Substitutions in an antibody Fv directed at a Sushi domain of rat MASP-2

A lysine stands out from one strand of the site, offering a binder a positive charge, a long aliphatic stem and an accessible backbone. It belongs to a Sushi domain of rat mannan-binding lectin serine protease 2 (MASP-2), the target of the antibody Fv examined here. All structures and outcomes below are computed, and none has been tested experimentally.

Target sequence: IDCGPPDDLPNGHVDYITGPEVTTYKAVIQYSCEETFYTMSSNGKYVCEADGFWTSSKGEKSLPVCKP

Starting design: VH: QVQLQQSGPRLVRPSQTLSLTCAISGDSVSSTFIDWSWIRQSPSRGLEWLGRTIWNGQWDNKYAVSVESRITVNPDTSRNQFTLQLNSVTPEDTALYYCARINYENIYETKFDYWGQGTLVTVSS VL: QSALTQPASVSGSPGQSITISCTGTSSEVRNLQPVHWYQQHPDKAPKVLLYEDDERASGVSSRFSGSKSGNTASLTISGLQAEDQADYHCQSYASGPRWVFGGGTKLTVL

Structure prediction before any mutation:
């Protein structure tokens, strides 16, 4: 299973927690907002699940949002 | 049950290399997506994460900015251990050194769940 | 300077409640997510107390609770007891990825 590159986050970026550009089953990524004055709509942590999608702990597949 | 057993010298002279070993039982150093880290503690700095190695199909290392030019963390699969090497030490490197792990199997558990017993290293002439 | 700021010390009397703060002060500690708390008694390694902001580790009393607002996380200990006298450390994530700890808080129970 490979979820492929995660989507870019507007006003943010992604870190590959489990290693650079590792997108395979159970890999972990972390989204962060670009500037400290942004508030992120969720915790930003996603895992590559068996269905091939980056998924948050709440089962969400959509990106978090960086709000000023 | 996972256990981390540390070994290494307690006194190192300035400009030398500090080398510490963390032996693992109850898990494998080459288990996929297990973070094997070194952390140190001093009165002036508190706990300070230094670096980690992780197996993801290849070995990936990450290091704290403060030490990245001097540090190496090496896995040793044959002895089921990992090591810290910190080059060109100064008295500022005097600290209590810990090894610790993060198991990324549960996506919300990015915590250090098992720690070694600690090794106090003094850097002095 | 730690990227996470904690008070150096806090004190309280048995039975009282106290709160220890952890504030992200560096641009590298964005969103303060997640926050974990460790308890460390003298001459022992730290052990996880709370993880993911407010989840208690196995065997941890409900007297310990966590919260977070903006870039400040808080550990609250209610019904303070003598055995709670220890050092408390917060931990979070910094870009890179890198892991960061606060400077630590010494809790004294008087």
């Amino acid at each position: 299973i490979d979820c492929g590159p995660p989507d870019d986050l507007p006003n943010g970026h992604v870190d590959y927690i489990t290693g650079p550009e590792v997108t395979t089953y159970k890999a972990v990524i972390q989204y962060s907002c670009e500037e400290t004055f942004y508030t992120m709509s969720s915790n930003g942590k996603y895992v590559c699940e068996a269905d091939g999608f980056w998924t948050s702990s709440k089962g969400e597949k959509s990106l978090p949002v960086c709000k000023p | 049950q996972v256990q981390l057993q540390q070994s290494g010298p307690r006194l190192v002279r300035p400009s030398q290399t500090l080398s510490l070993t963390c032996a693992i039982s109850g898990d494998s150093v080459s288990s996929t997506f297990i973070d094997w880290s070194w952390i140190r503690q001093s009165p002036s700095r508190g706990l300070e994460w230094l670096g980690r190695t992780i197996w993801n199909g290849q070995w990936d290392n990450k290091y704290a900015v403060s030490v990245e030019s001097r540090i190496t963390v090496n896995p040793d699969t044959s002895r089921n251990q990992f090591t810290l090497q910190l080059n060109s030490v100064t008295p500022e490197d005097t600290a209590l050194y810990y090894c610790a792990r993060i198991n990324y199997e549960n996506i919300y558990e990015t915590k250090f769940d098992y720690w070694g017993q600690g090794t106090l290293v003094t850097v002095s002439s | 300077q730690s990227a996470l700021t904690q008070p150096a010390s806090v004190s309280g009397s048995p039975g009282q409640s106290i709160t220890i703060s952890c504030t992200g002060t560096s641009s590298e500690v964005r969103n303060l997510q997640p926050v974990h708390w460790y308890q460390q008694h003298p001459d022992k390694a730290p052990k996880v107390l709370l993880y993911e902001d407010d989840e208690r580790a196995s065997g941890v009393s409900s007297r310990f609770s966590g919260s977070k607002s903006g870039n400040t996380a808080s550990l609250t200990i209610s019904g303070l007891q003598a055995e709670d006298q220890a050092d408390y450390h917060c931990q979070s994530y910094a870009s890179g990825p890198r892991w960061v700890f606060g400077g630590g808080t010494k809790l004294t129970v008087l």

Numbering is sequential along each chain and follows no antibody convention. The prefixes H: and L: mark the binder's heavy and light chains, and unprefixed residues belong to the target. At the start, the lysine, K45, forms a salt bridge with L:E52 and meets CDR-H3. CDR-H1 and CDR-H2 cover the loop from I17 to V22, CDR-L3 lies over H13, D15 and I17, and CDR-L1 hydrogen-bonds to backbone around C33 and N43. Each candidate is built on, and compared with, the best design so far, called the incumbent.

1. L:Q33N scores below the starting design. The CDR-L1 glutamine hydrogen-bonds to the backbone of S42 and N43. The shorter asparagine still rests against N43 but bonds to the backbone of S42 and G44, and through its own backbone to Q30. CDR-H3 also gains contacts, so the interface offers no clear reason for the decline. Glutamine stays.

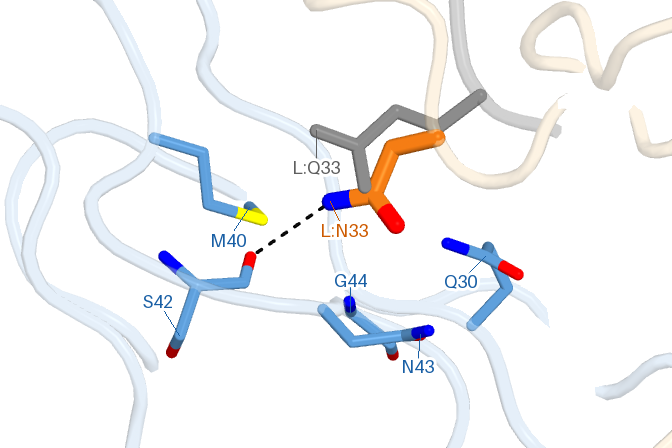
L:Q33N near Q30, S42, N43 and G44, with the old side chain in gray, the new one in orange and target residues in blue. Throughout, dashed lines are the polar contacts of just the one model drawn; some don't hold up in repeat predictions, and the text doesn't count them.

2. H:F33S is predicted to diminish binding. The CDR-H1 phenylalanine lies against T18, V22, K26 and A27, whereas serine only grazes T18. The small side chain probably leaves this patch uncovered, at a cost that new hydrogen bonds elsewhere do not repay, and the substitution is discarded.

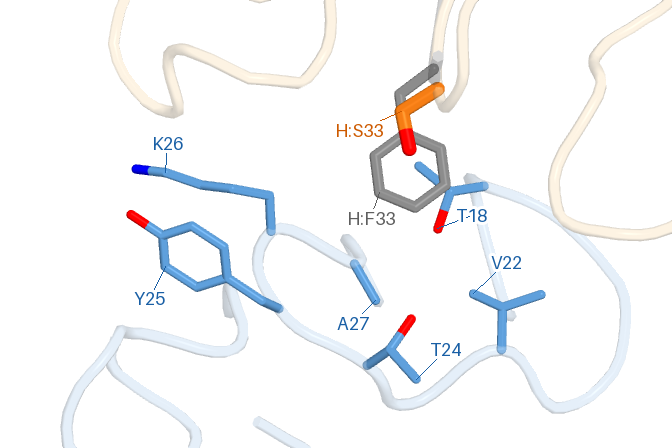
H:F33S beside T18, V22, K26 and A27.

3. H:Y108K is predicted to be advantageous and gives a new incumbent. The CDR-H3 tyrosine rests on S57 and hydrogen-bonds to its backbone. Lysine merely brushes K45, while the neighboring H:I107 gains contact with S56. Since lysine does so little directly, the benefit may come from relieving the loop of a bulky ring.

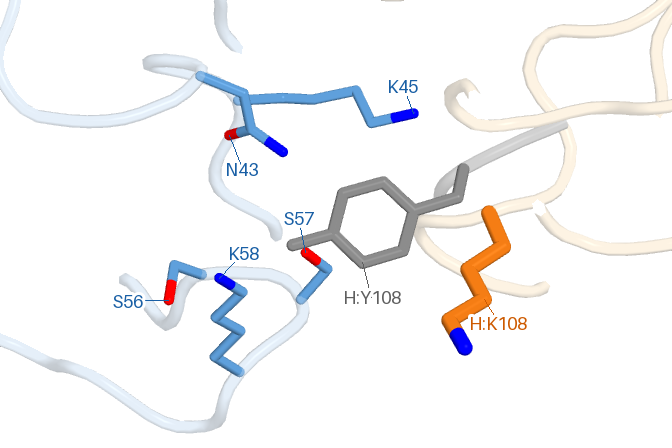
H:Y108K with K45, S56 and S57.

4. H:I107N + L:P97V is predicted to be tolerated, without improving on the incumbent. In CDR-H3, asparagine keeps the backbone hydrogen bond to K45 and the contact with S57, but gives up isoleucine's packing against K45, Y46, V47 and S56. In CDR-L3, valine touches D15 as well as I17. New contacts from H:N106 and H:E109 may offset the losses. Neither substitution is kept.

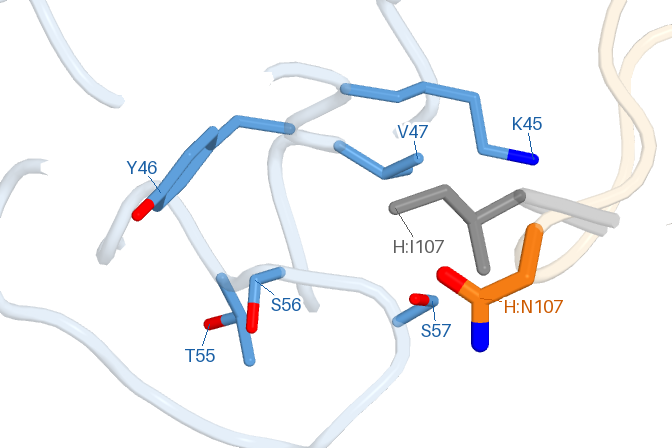
H:I107N alongside K45, Y46, V47 and S57.

5. H:F33Q + H:K108S scores about level with the incumbent, which stands. Glutamine loses the ring's contacts with V22 and A27, but still lies against T18 and K26 and adds a hydrogen bond to the K26 backbone. Its length may supply what serine lacked at H:33. At H:108, a marginal contact with K45 gives way to an equally marginal one with S57.

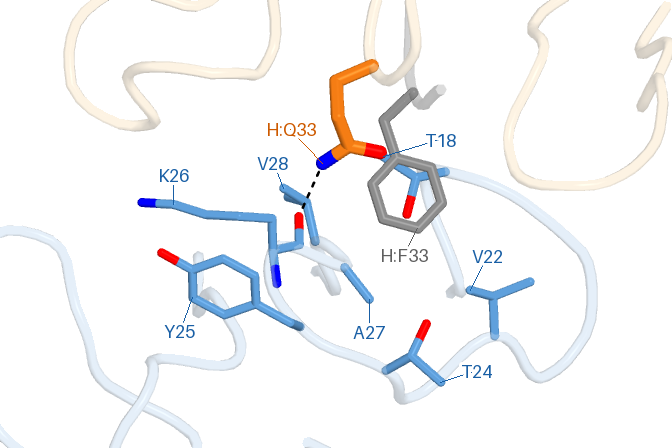
H:F33Q with T18, V22, K26 and A27.

6. H:Y104N is expected to leave affinity essentially unchanged and is not adopted. The CDR-H3 tyrosine spans I17, T18 and V28, while asparagine reaches only T18. The ring appears dispensable, perhaps because CDR-L3 also covers I17.

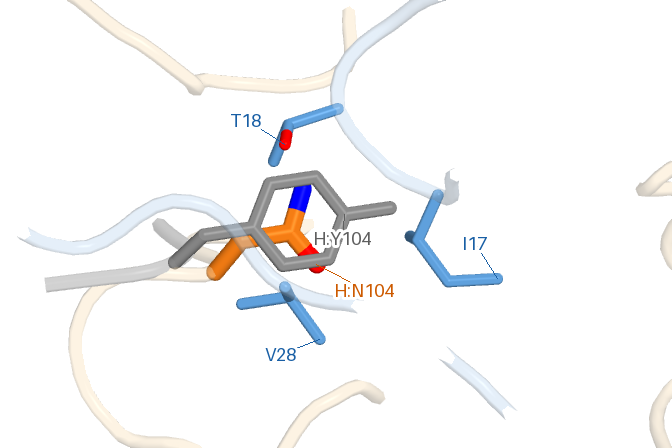
H:Y104N beside I17, T18 and V28.

7. H:I54H + H:N56Y is predicted to be neutral, leaving the incumbent in place. Within CDR-H2, histidine preserves isoleucine's contact with T18 and takes over the hydrogen bond that H:N56 made to the T18 backbone. Tyrosine spreads over G19, P20 and V22, but H:F33 loses T18, V22 and A27. The neighboring binder loops may be competing for the same surface.

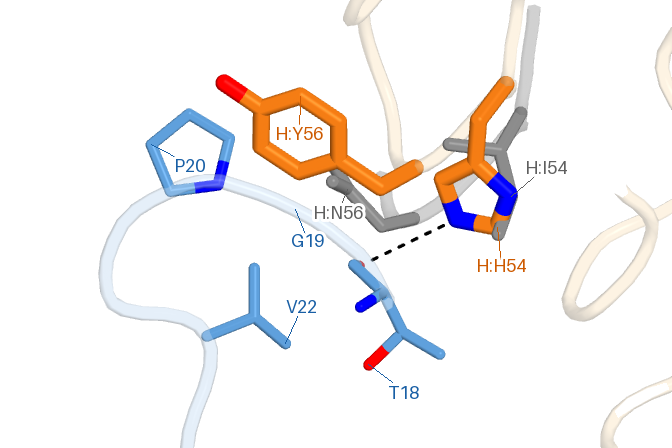
H:I54H + H:N56Y along T18, G19, P20 and V22.

8. H:F33V + H:I54R is predicted to be severely damaging and is rejected. Both original residues lie against T18, and the candidate cannot be placed reliably on the target, so there are no new contacts to interpret. A shortened side chain beside a long, charged one may disrupt packing here, but their effects cannot be separated.

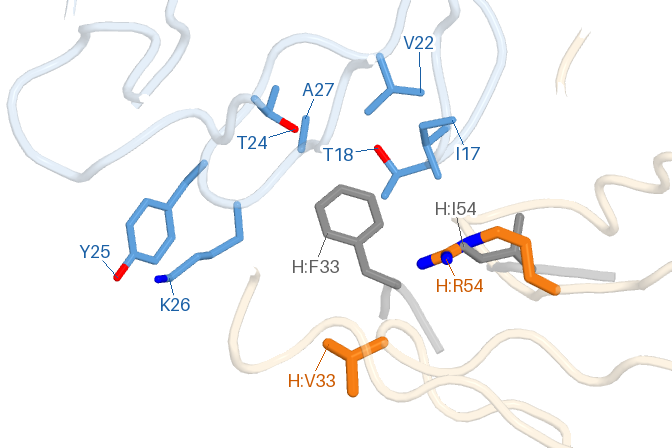
H:F33V + H:I54R with I17, T18, V22 and K26.

9. L:N31T + L:Y93R scores far below the incumbent and is dropped. In CDR-L1, threonine preserves the hydrogen bond to the C33 backbone. In CDR-L3, arginine replaces tyrosine's hydrogen bond to D15 with a salt bridge and still touches I17, but loses Q30. L:R30 also pairs with D15. Loss of the ring or crowding of positive charge could be responsible, although neither substitution is tested alone.

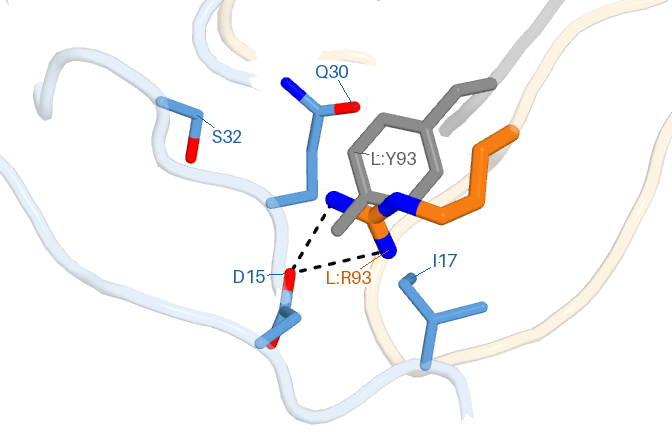
L:Y93R near D15, I17, Q30 and S32.

10. L:P34S is expected to enhance affinity and is carried forward. The CDR-L1 proline only skims Q30 and K45, whereas serine hydrogen-bonds to K45. The adjacent L:Q33 shifts its packing from N43 to Q30, and L:N31 releases the C33 backbone. A small hydroxyl group plausibly suits this polar surface, and removing proline may also let the loop settle differently.

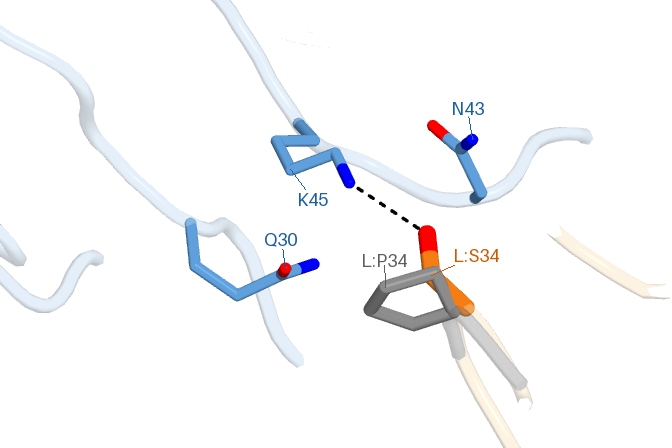
L:P34S beside Q30, N43 and K45.

11. H:T110D + L:S95Y makes little predicted difference, and the incumbent remains. In CDR-H3, aspartate turns threonine's hydrogen bond with K45 into a salt bridge. In CDR-L3, tyrosine exchanges serine's hydrogen bond to H13 for packing against H13 and D15. The added charge may bring little because K45 already has an acidic partner in L:E52, or the two effects may cancel.

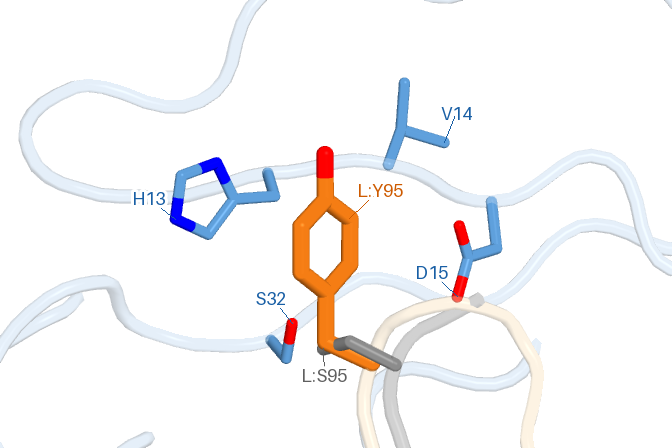
L:S95Y with H13, V14, D15 and S32.

12. H:N56H is predicted to be tolerated but brings no gain, so asparagine is retained. Histidine gives up the hydrogen bond to the T18 backbone and covers G19 and P20 in addition to V22, as tyrosine did in candidate 7. Broader packing seems a roughly even trade for that bond.

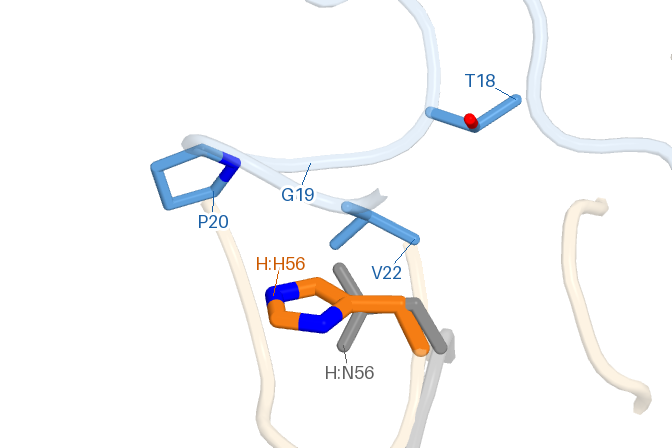
H:N56H along T18, G19, P20 and V22.

13. H:F33L + H:K108N scores on a par with the incumbent and is set aside. Leucine, like glutamine, keeps T18 and K26 while losing V22 and A27, which suggests that reach matters more than aromaticity at H:33. Asparagine at H:108 makes only glancing contact with S57, against which the incumbent's lysine now rests, again implying that the charge is not essential.

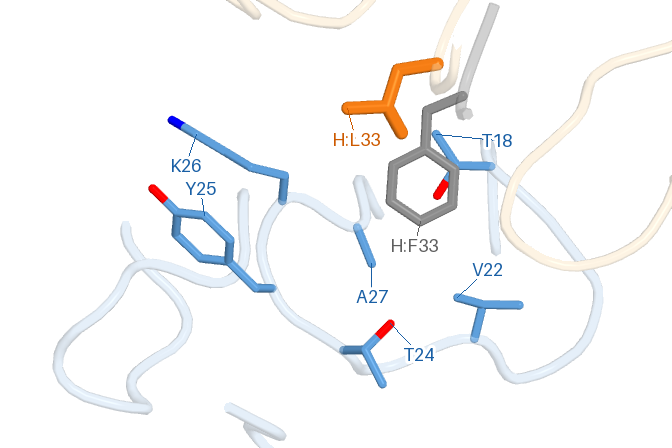
H:F33L near T18, V22, K26 and A27.

14. L:R30Y + L:S95Y is predicted to boost binding, and both substitutions are kept. In CDR-L1, tyrosine retains arginine's contact with T36 but loses its packing and hydrogen bonds at C33 and E34. L:Y95 again trades a hydrogen bond for packing over H13 and D15. Elsewhere, L:Q33 gains a bond to the G44 backbone and L:E52 loses one to N43. Aromatic cover may suit this side of the site, but L:S95Y also appears in the neutral candidate 11, and the credit belongs to the pair.

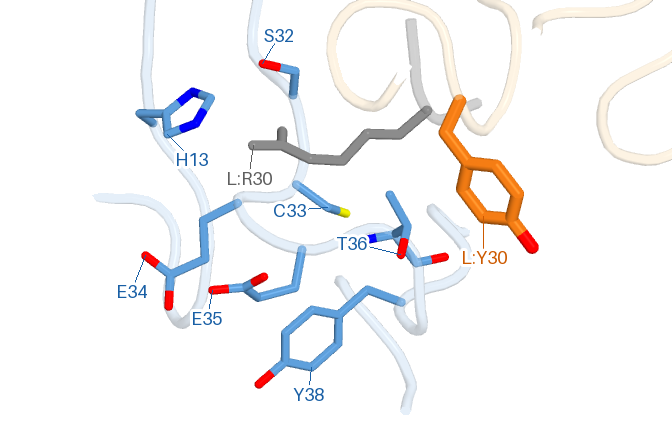
L:R30Y with C33, E34, E35 and T36.

Candidate 14 is the best design overall. It carries H:Y108K + L:R30Y + L:P34S + L:S95Y, scores far above the starting design and has a confidently predicted interface.

Final design: VH: QVQLQQSGPRLVRPSQTLSLTCAISGDSVSSTFIDWSWIRQSPSRGLEWLGRTIWNGQWDNKYAVSVESRITVNPDTSRNQFTLQLNSVTPEDTALYYCARINYENIKETKFDYWGQGTLVTVSS VL: QSALTQPASVSGSPGQSITISCTGTSSEVYNLQSVHWYQQHPDKAPKVLLYEDDERASGVSSRFSGSKSGNTASLTISGLQAEDQADYHCQSYAYGPRWVFGGGTKLTVL

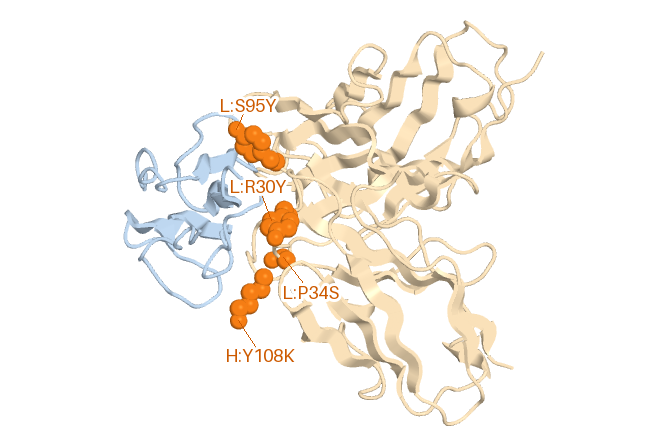
The whole final complex, with the target in pale blue, the binder in pale orange and the side chains of H:Y108K + L:R30Y + L:P34S + L:S95Y as orange spheres.

The predictions favor a binder that covers the surface around I17 and T18 and meets K45 with polar partners. H:33 appears to need a side chain long enough to reach K26: phenylalanine serves, and glutamine and leucine are tolerated in the combinations tried. H:I54 rests on T18, H:R52 bonds to the I17 backbone, and L:Y93, L:P97 and L:W99 gather around I17, with L:Y93 also bonding to D15. K45 is held by L:E52, H:T110 and the backbone of H:I107.

Nearby, the predictions prefer glutamine to asparagine at L:33, lysine to tyrosine at H:108, and serine to proline at L:34, where the final model places the hydrogen bond on N43. Tyrosines at L:30 and L:95 are favored together, while H:56 and H:104 accept the alternatives tried. The changes to avoid are serine at H:33 and, above all, H:F33V + H:I54R and L:N31T + L:Y93R, both of which put arginine in place of a residue packed against I17 or T18. Extra salt bridges alone do not assure better predicted binding.